The target is an RT0821/Lpp0805 family surface protein from Chelatococcus.

Target sequence: MEDDVTASVPVVAQQASPLSPELTAEDWRRAKSAMSVALDPIGNGASAPWSNPETALSGSFAPAGQPYVKGDDVCRDFFADLVLQTGTRKLQGKACRPSGGEWSVVEAGPAKKRT

Starting binder: SEEESKKEVEEALRLFEEFINELRKLKKKSKNKKNKIMIDFMIEVLEEKKEIIKKNPKSKRMKAIIEDIKEIVQEFIKEIKESEKQQQ

Modelled complex:
């Protein structure tokens, strides 16, 4: 195991969809637009939906707290629901934006129940 | 009616400029890097909303949007000022 790769890492991080491989690039483009709306500090915590009639996929984003600073970026946690062909997925994650930049997902995974 | 919409846009843009100026003053006085970054973020958001208002001057939803912005920015300014006092 001394190859050039210590672990197999899919190149998905440079793909269109950090939330699910079922999303096409256009699905993610629509989803990212909704994420930006939901994470906007002016949005007052409301969820923002997205849908793509071509794929019949949809979902929503909601902020999971107030914006905060990490390094030089502003970040915000989020909840996401995805309605996929394989079923509904509930996710949570973090998105960050640098000055002059756009929101991008830096962490995402299944939403945890806090019991 | 169109002249009235134009006036509402001008007033909103003037209000946003006043917020941006106040935020810049807060940034200059701040000794807290995290507050400076958050202030810059709010300034960027306000600049984005100014562009939206310019592109959609006749929208009835524009009044509601402006009121939401006013409330959120005023609360943000209050929180920054309180944060700066406690870090005094």
């Amino acid at each position: 195991m001394e190859d050039d790769v210590t672990a197999s890492v899919p190149v998905v991080a440079q793909q269109a969809s950090p939330l699910s491989p079922e999303l096409t690039a256009e699905d993610w483009r629509r989803a990212k637009s909704a994420m930006s709306v939901a994470l906007d500090p002016i949005g007052n915590g409301a969820s923002a939906p997205w849908s793509n009639p071509e794929t019949a996929l949809s979902g929503s984003f909601a902020p999971a707290g107030q914006p905060y600073v990490k390094g030089d970026d502003v970040c915000r946690d989020f909840f996401a629901d995805l309605v996929l062909q394989t079923g509904t997925r509930k996710l949570q994650g973090k998105a960050c934006r640098p000055s002059g930049g756009e929101w991008s997902v830096v962490e995402a995974g299944p939403a945890k129940k806090r019991t | 009616s169109e002249e009235e919409s134009k006036k509402e846009v001008e007033e909103a843009l003037r209000l946003f400029e006043e917020f941006i100026n106040e935020l810049r003053k807060l940034k200059k006085k701040s000794k807290n890097k995290k507050n400076k970054i958050m202030i810059d973020f709010m300034i960027e958001v306000l600049e984005e909303k100014k562009e939206i208002i310019k592109k959609n001057p006749k929208s009835k939803r524009m009044k509601a949007i402006i009121e939401d912005i006013k409330e959120i920015v005023q609360e943000f300014i209050k929180e920054i000022k309180e944060s700066e006092k406690q870090q005094q």

All structures and outcomes here are computed predictions, and none has been checked in the lab.

## Round 1: K33→L

With K33→L, predicted binding comes out weaker than for the parent sequence, the best design so far. K33, on the binder's second helix, forms a salt bridge with target D72. Leucine has no charge to offer that carboxylate and finds no lasting contact to replace it, which probably explains the drop.

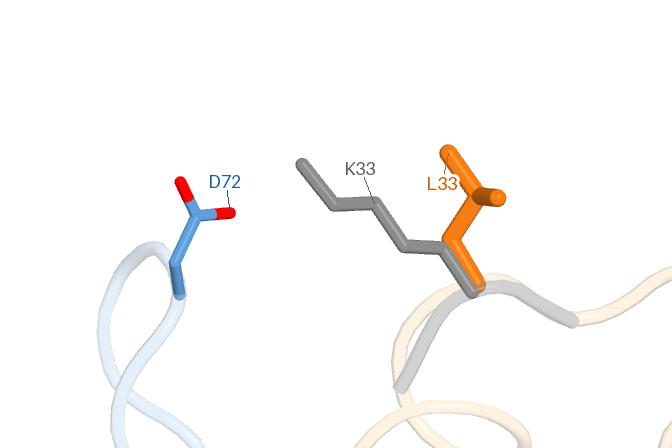
K33→L beside target D72, with the old side chain in gray, the new one in orange and the target in blue. These views use one predicted model apiece and draw its polar contacts as dashes; the text follows the consensus of the predictions, so the two can differ.

## Round 2: E44→R

With E44→R, the binder is expected to bind far less avidly. E44, also on helix 2, forms a salt bridge with target R97, packs against and hydrogen bonds to S99, and accepts a hydrogen bond from the G100 backbone. The variant cannot be placed reliably on the target. Presumably arginine both gives up that network and repels R97.

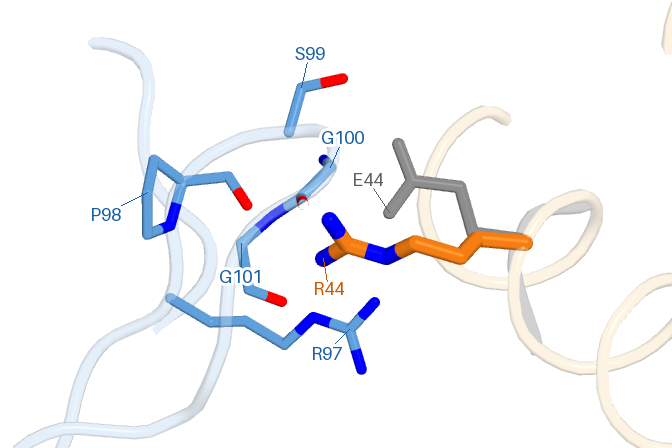
E44→R overlaid on the parent pose, near target R97, S99 and G100.

## Round 3: I37→Y

For I37→Y, the predicted result is a large loss relative to the parent sequence. I37 sits on helix 2 and rests against target V69 and D72. With tyrosine there, no dependable binding mode emerges. My guess is that the ring is too bulky for the space.

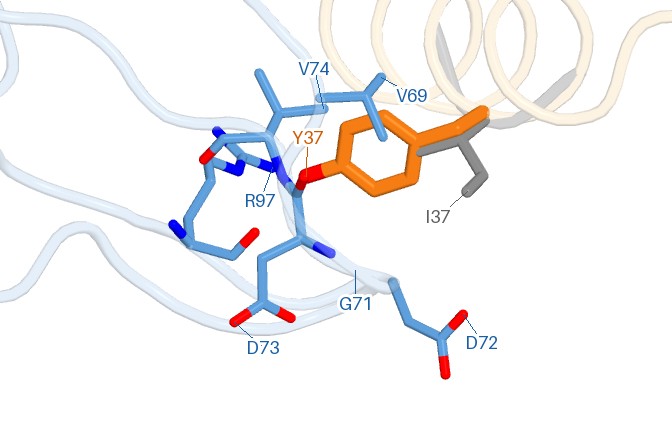
I37→Y superimposed on the parent pose, with target V69, D72 and their neighbors.

## Round 4: I37→S

For I37→S, computed binding is much lower, and again the complex is poorly defined. Serine is small and polar, so it likely cannot cover target V69 as isoleucine does. Taken with tyrosine, this suggests that the position needs some hydrophobic surface in a fairly specific shape.

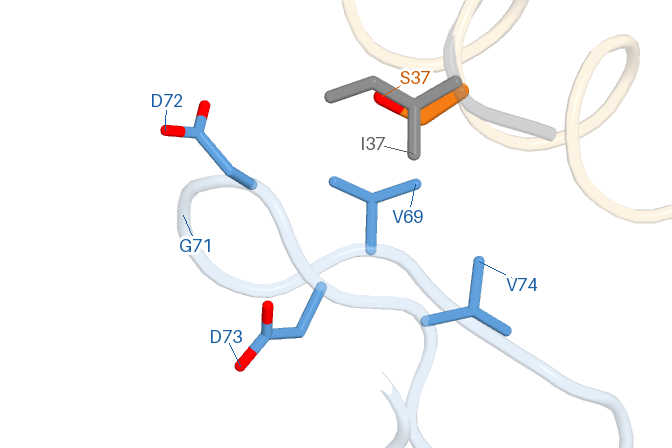
I37→S overlaid on the parent pose, by target V69, D72 and V74.

## Round 5: M38→I

M38→I reduces predicted engagement with the target. From helix 2, M38 reaches target P67, Y68 and V74, whereas isoleucine keeps only V74. Both side chains are hydrophobic, so the difference probably lies in reach: methionine is long and flexible, while isoleucine holds its bulk close to the backbone.

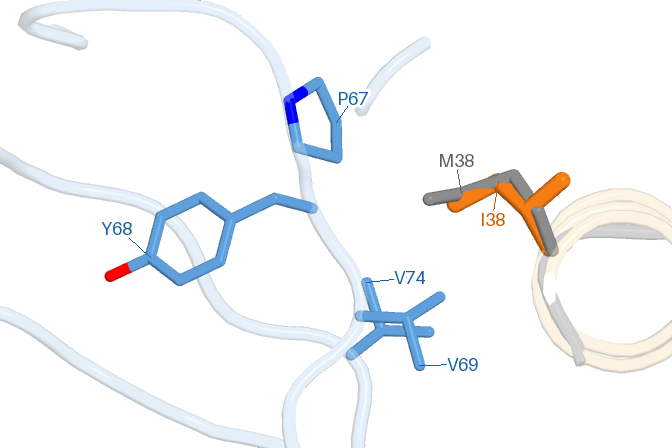
M38→I with target P67, Y68, V69 and V74.

## Round 6: I37→K

With I37→K, modelled binding weakens. Lysine still lies against target V69 and D72, and it even adds a salt bridge to D72. Apparently that does not make up for losing isoleucine's compact, branched shape. The bridge may be why lysine fares less badly than tyrosine or serine.

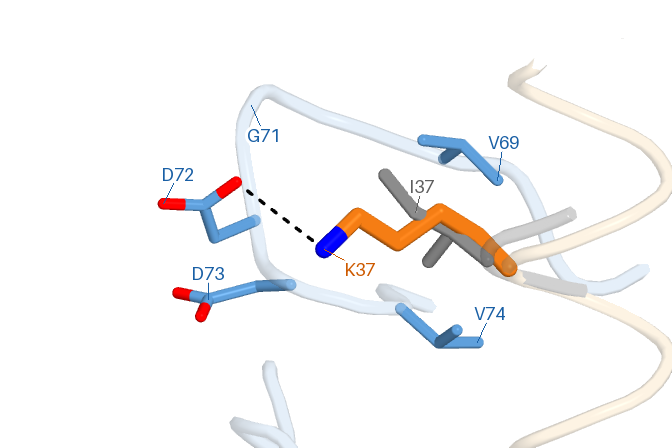
I37→K among target V69, G71, D72, D73 and V74.

## Round 7: E44→L

With E44→L, predicted binding comes out far weaker than for the parent sequence, and no convincing complex forms. Leucine cannot reproduce glutamate's polar bonds to target R97, S99 and G100. It brings no positive charge either, so losing the carboxylate seems to be damaging even without added repulsion.

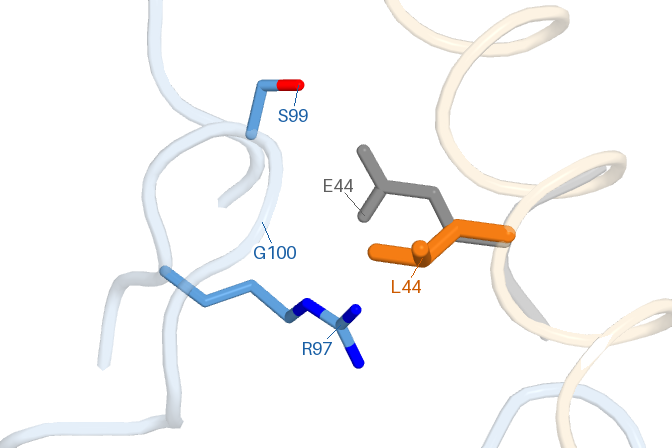
E44→L laid over the parent pose, next to target R97, S99 and G100.

## Round 8: V45→I

With V45→I, the model suggests that the binder may well bind more avidly. This helix 2 position leans on P41 and I42 in a target loop, both before and after the mutation. Isoleucine keeps valine's branching and adds a carbon, which plausibly fills the space against these nonpolar residues more snugly. The variant becomes the new parent sequence.

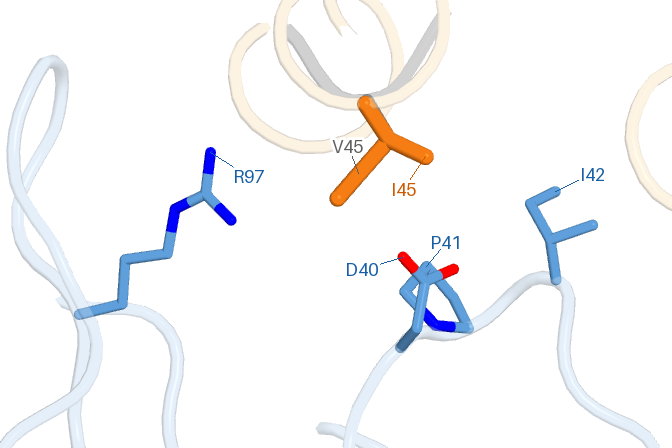
V45→I facing target D40, P41, I42 and R97.

## Round 9: I72→R

Testing I72→R gives predicted parity with the parent sequence. Binder I72, on helix 3, contacts target I42. Arginine keeps that packing and adds hydrogen bonds to the backbone of target I42 and G43, while a close approach between like charges, binder E48 and target D40, disappears.

All this looks favorable, yet brings no clear gain. Perhaps the cost of ordering and desolvating a long, charged side chain cancels the benefit. I72 stays.

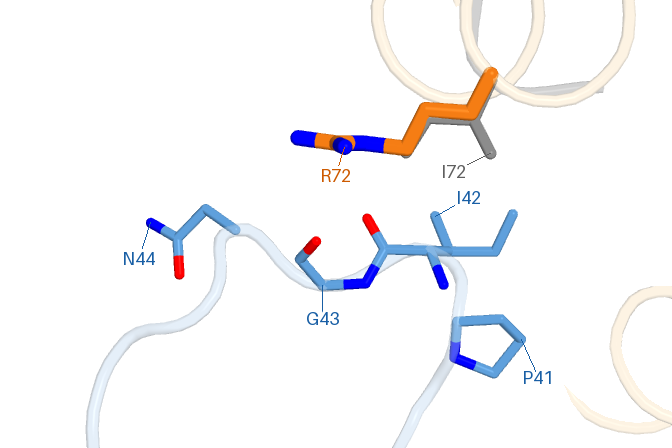
I72→R alongside target P41, I42, G43 and N44.

## Round 10: I37→V

For I37→V, predicted binding is about steady. Valine retains the packing on target V69 and D72. Elsewhere, binder M38 picks up target V69 and binder I72 picks up target P41. Valine shares isoleucine's hydrophobic, beta-branched shape, which may be what this spot needs. With no clear advantage, the mutation is not kept.

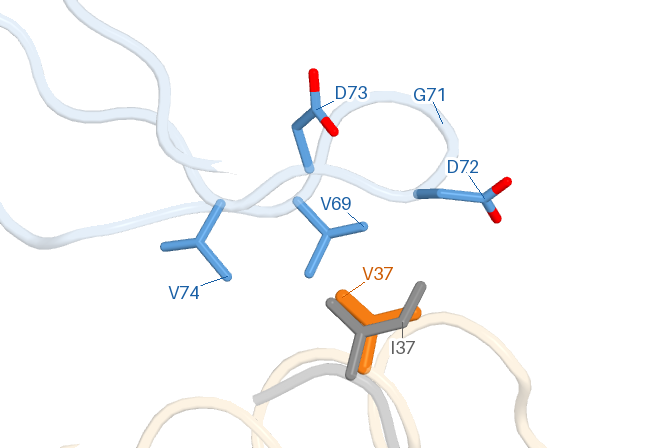
I37→V against target V69, D72 and nearby residues.

## Round 11: F41→R

The computed effect of F41→R on target engagement is a sharp reduction. Binder F41, in the middle of helix 2, sits among target P41, P67, V74 and W103. The arginine variant has no trustworthy position on the target. It would put a charge into a largely nonpolar patch, and near target R97 too, which is the likely problem.

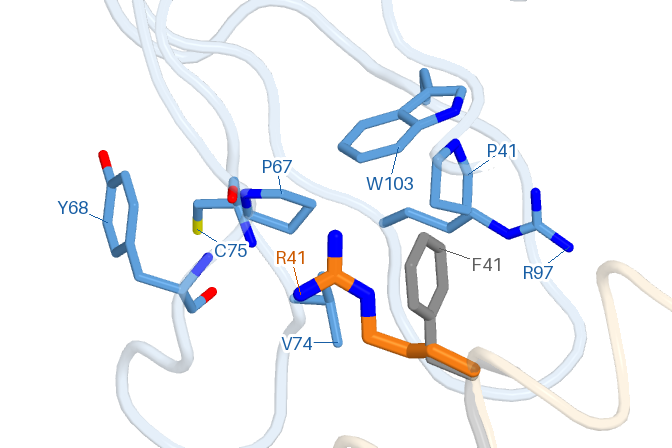
F41→R overlaid on the parent pose, amid target P41, P67, V74, R97 and W103.

## Round 12: F41→Y

With F41→Y, predicted binding weakens. Tyrosine keeps target P41, V74 and W103 but trades P67 for R97. Binder E48 also loses its unfavorable closeness to target D40, without rescuing the result. The added hydroxyl may shift the ring or be awkward to bury, so an aromatic side chain alone does not seem sufficient.

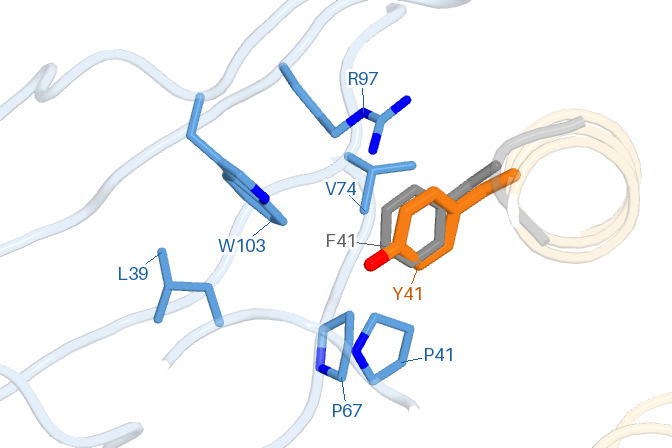
F41→Y surrounded by target L39, P41, P67, V74, R97 and W103.

## Round 13: F41→W

With F41→W, computed binding comes out far weaker than for the parent sequence. Tryptophan keeps all of phenylalanine's partners and adds target R97, while binder M38 swaps target Y68 for V69. These contacts do not explain such a large drop. Possibly the bigger ring crowds the site and nudges the helix out of its best fit.

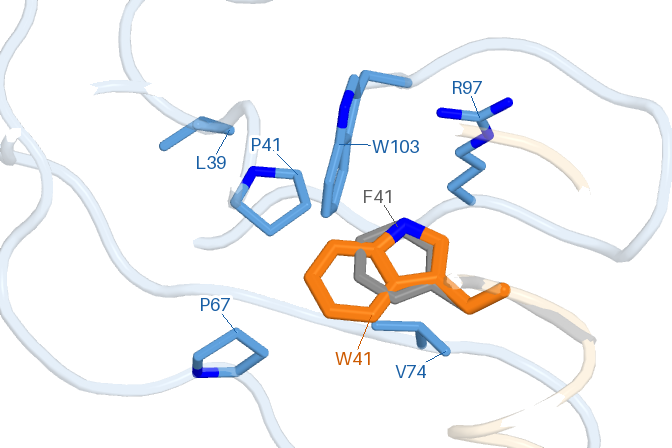
F41→W with target P41, P67, V74, R97 and W103.

## Round 14: E44→K

With E44→K, the binder is predicted to bind far less avidly, and its placement on the target becomes uncertain. Lysine points a positive charge toward target R97 and cannot accept hydrogen bonds from S99 or G100. Arginine, leucine and lysine all lack the carboxylate, which is the simplest explanation for their shared result.

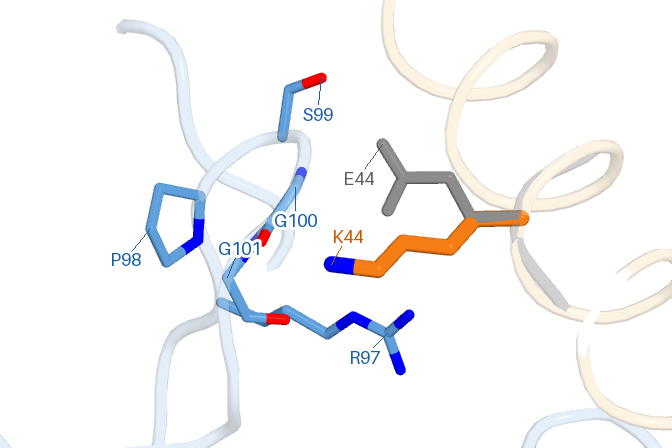
E44→K superimposed on the parent pose, near target R97, S99 and G100.

## Round 15: M38→R

For M38→R, the prediction is a large loss relative to the parent sequence, with no credible docked structure. Arginine has the length that isoleucine lacked, but it ends in a charged group where methionine meets target P67, Y68 and V74. The position appears to need reach and hydrophobicity together.

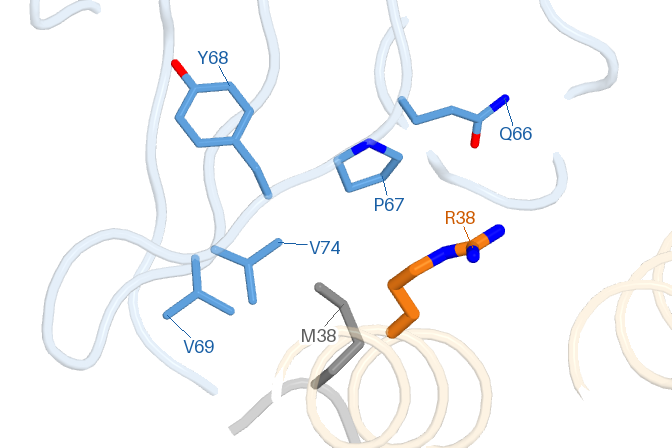
M38→R laid over the parent pose, beside target P67, Y68, V69 and V74.

## Round 16: I69→M

For I69→M, modelled binding is essentially steady. I69, on helix 3, packs against target I42, and methionine only grazes that residue. Since loosening the contact makes little difference, it is probably a minor part of the interface. The parent sequence keeps I69.

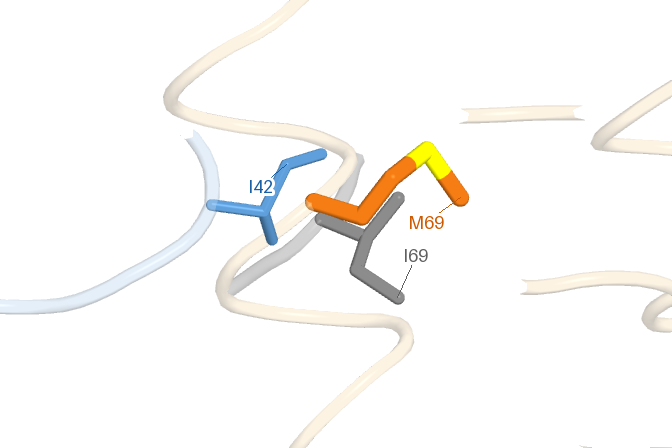
I69→M next to target I42.

## Round 17: I37→M

I37→M greatly reduces predicted engagement. Methionine keeps target V69 and D72 and extends to D73. Binder M38 also gains target V69, and binder E48 is no longer close to target D40. Nothing in those contacts accounts for the loss. Across the variants at position 37, though, only valine matches isoleucine, so a short, branched shape seems to matter beyond hydrophobicity alone.

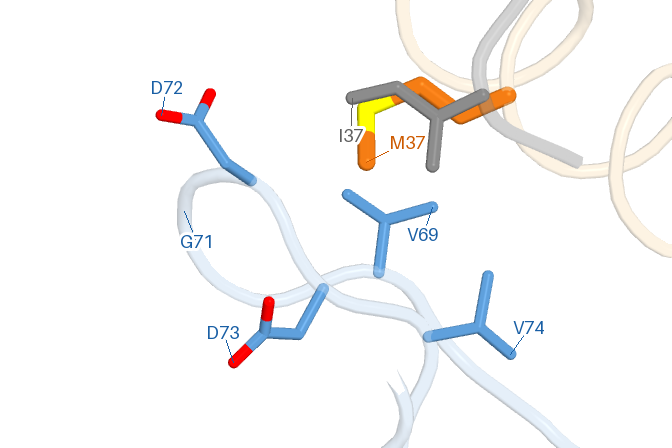
I37→M with target V69, D72, D73 and V74.

## Round 18: I72→T

With I72→T, predicted binding improves. Threonine packs on target I42 just as isoleucine does, so the contacts leave the gain unexplained. A smaller, partly polar side chain may sit more comfortably at this edge of the interface, although arginine's neutral result suggests that polarity alone is not enough. T72 joins I45 in the parent sequence.

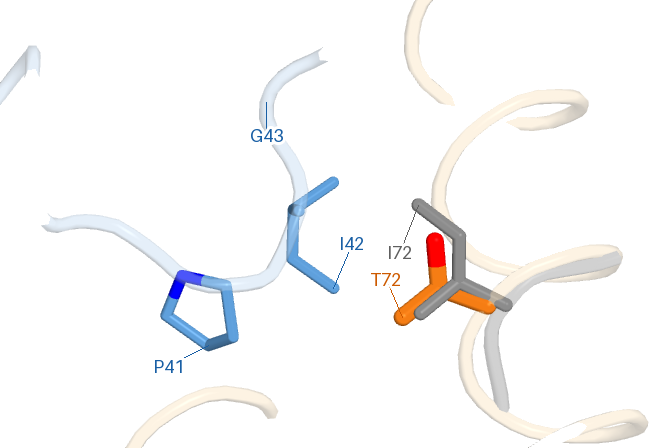
I72→T beside target P41, I42 and G43.

## Round 19: D68→R

With D68→R, predicted binding comes out about equal to that of the parent sequence. Binder D68, on helix 3, only brushes target I42. Arginine packs against it more fully, and binder M38 gains target V69. Even a charge reversal makes little difference, which suggests a peripheral position. The mutation is not carried forward.

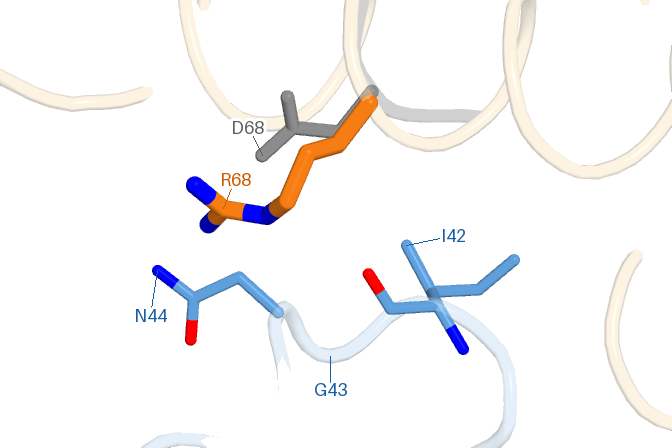
D68→R near target I42, G43 and N44.

## The final design and what the target wants

The best design carries V45→I and I72→T. It is predicted to bind far better than the starting binder, and its interface is modelled with confidence.

Final binder: SEEESKKEVEEALRLFEEFINELRKLKKKSKNKKNKIMIDFMIEILEEKKEIIKKNPKSKRMKAIIEDIKETVQEFIKEIKESEKQQQ

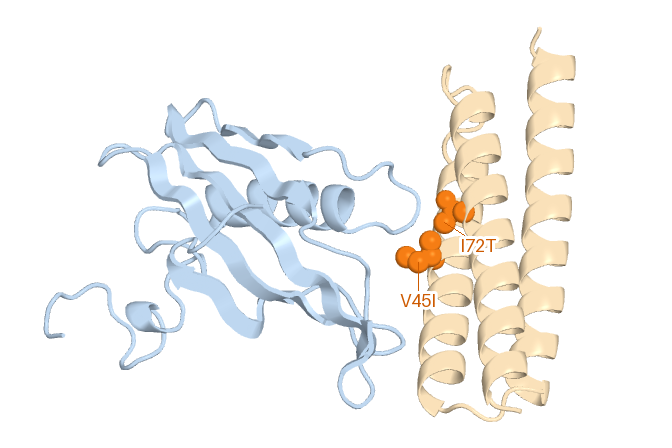
The final complex, with the target in pale blue, the binder in pale orange and the side chains changed from the start as orange spheres.

The predictions favor an interface carried by helix 2, with closely fitted hydrophobic side chains at its center. Binder position 41 prefers phenylalanine against target P41, P67, V74, R97 and W103. Position 38 prefers methionine's nonpolar reach to target P67, Y68 and V74. Position 37 needs isoleucine or valine against target V69 and D72, and position 45 does better with isoleucine than valine against target P41 and I42.

Around that center, the predictions favor complementary charges. Above all, keep binder E44 for target R97, S99 and G100, and keep binder K33 for target D72. Binder E48 and K49 also form salt bridges, with target R97 and D40 respectively, but neither is varied here. Helix 3 looks more forgiving where positions 68, 69 and 72 approach target I42, with threonine the best residue tried at 72.

The models argue against positive charges at binder positions 37, 38, 41 and 44, against removing the carboxylate at 44, and against larger rings at 41 or any ring as bulky as tyrosine at 37. Added contacts alone are a poor guide, since several variants gain them while predicted binding stays level or falls.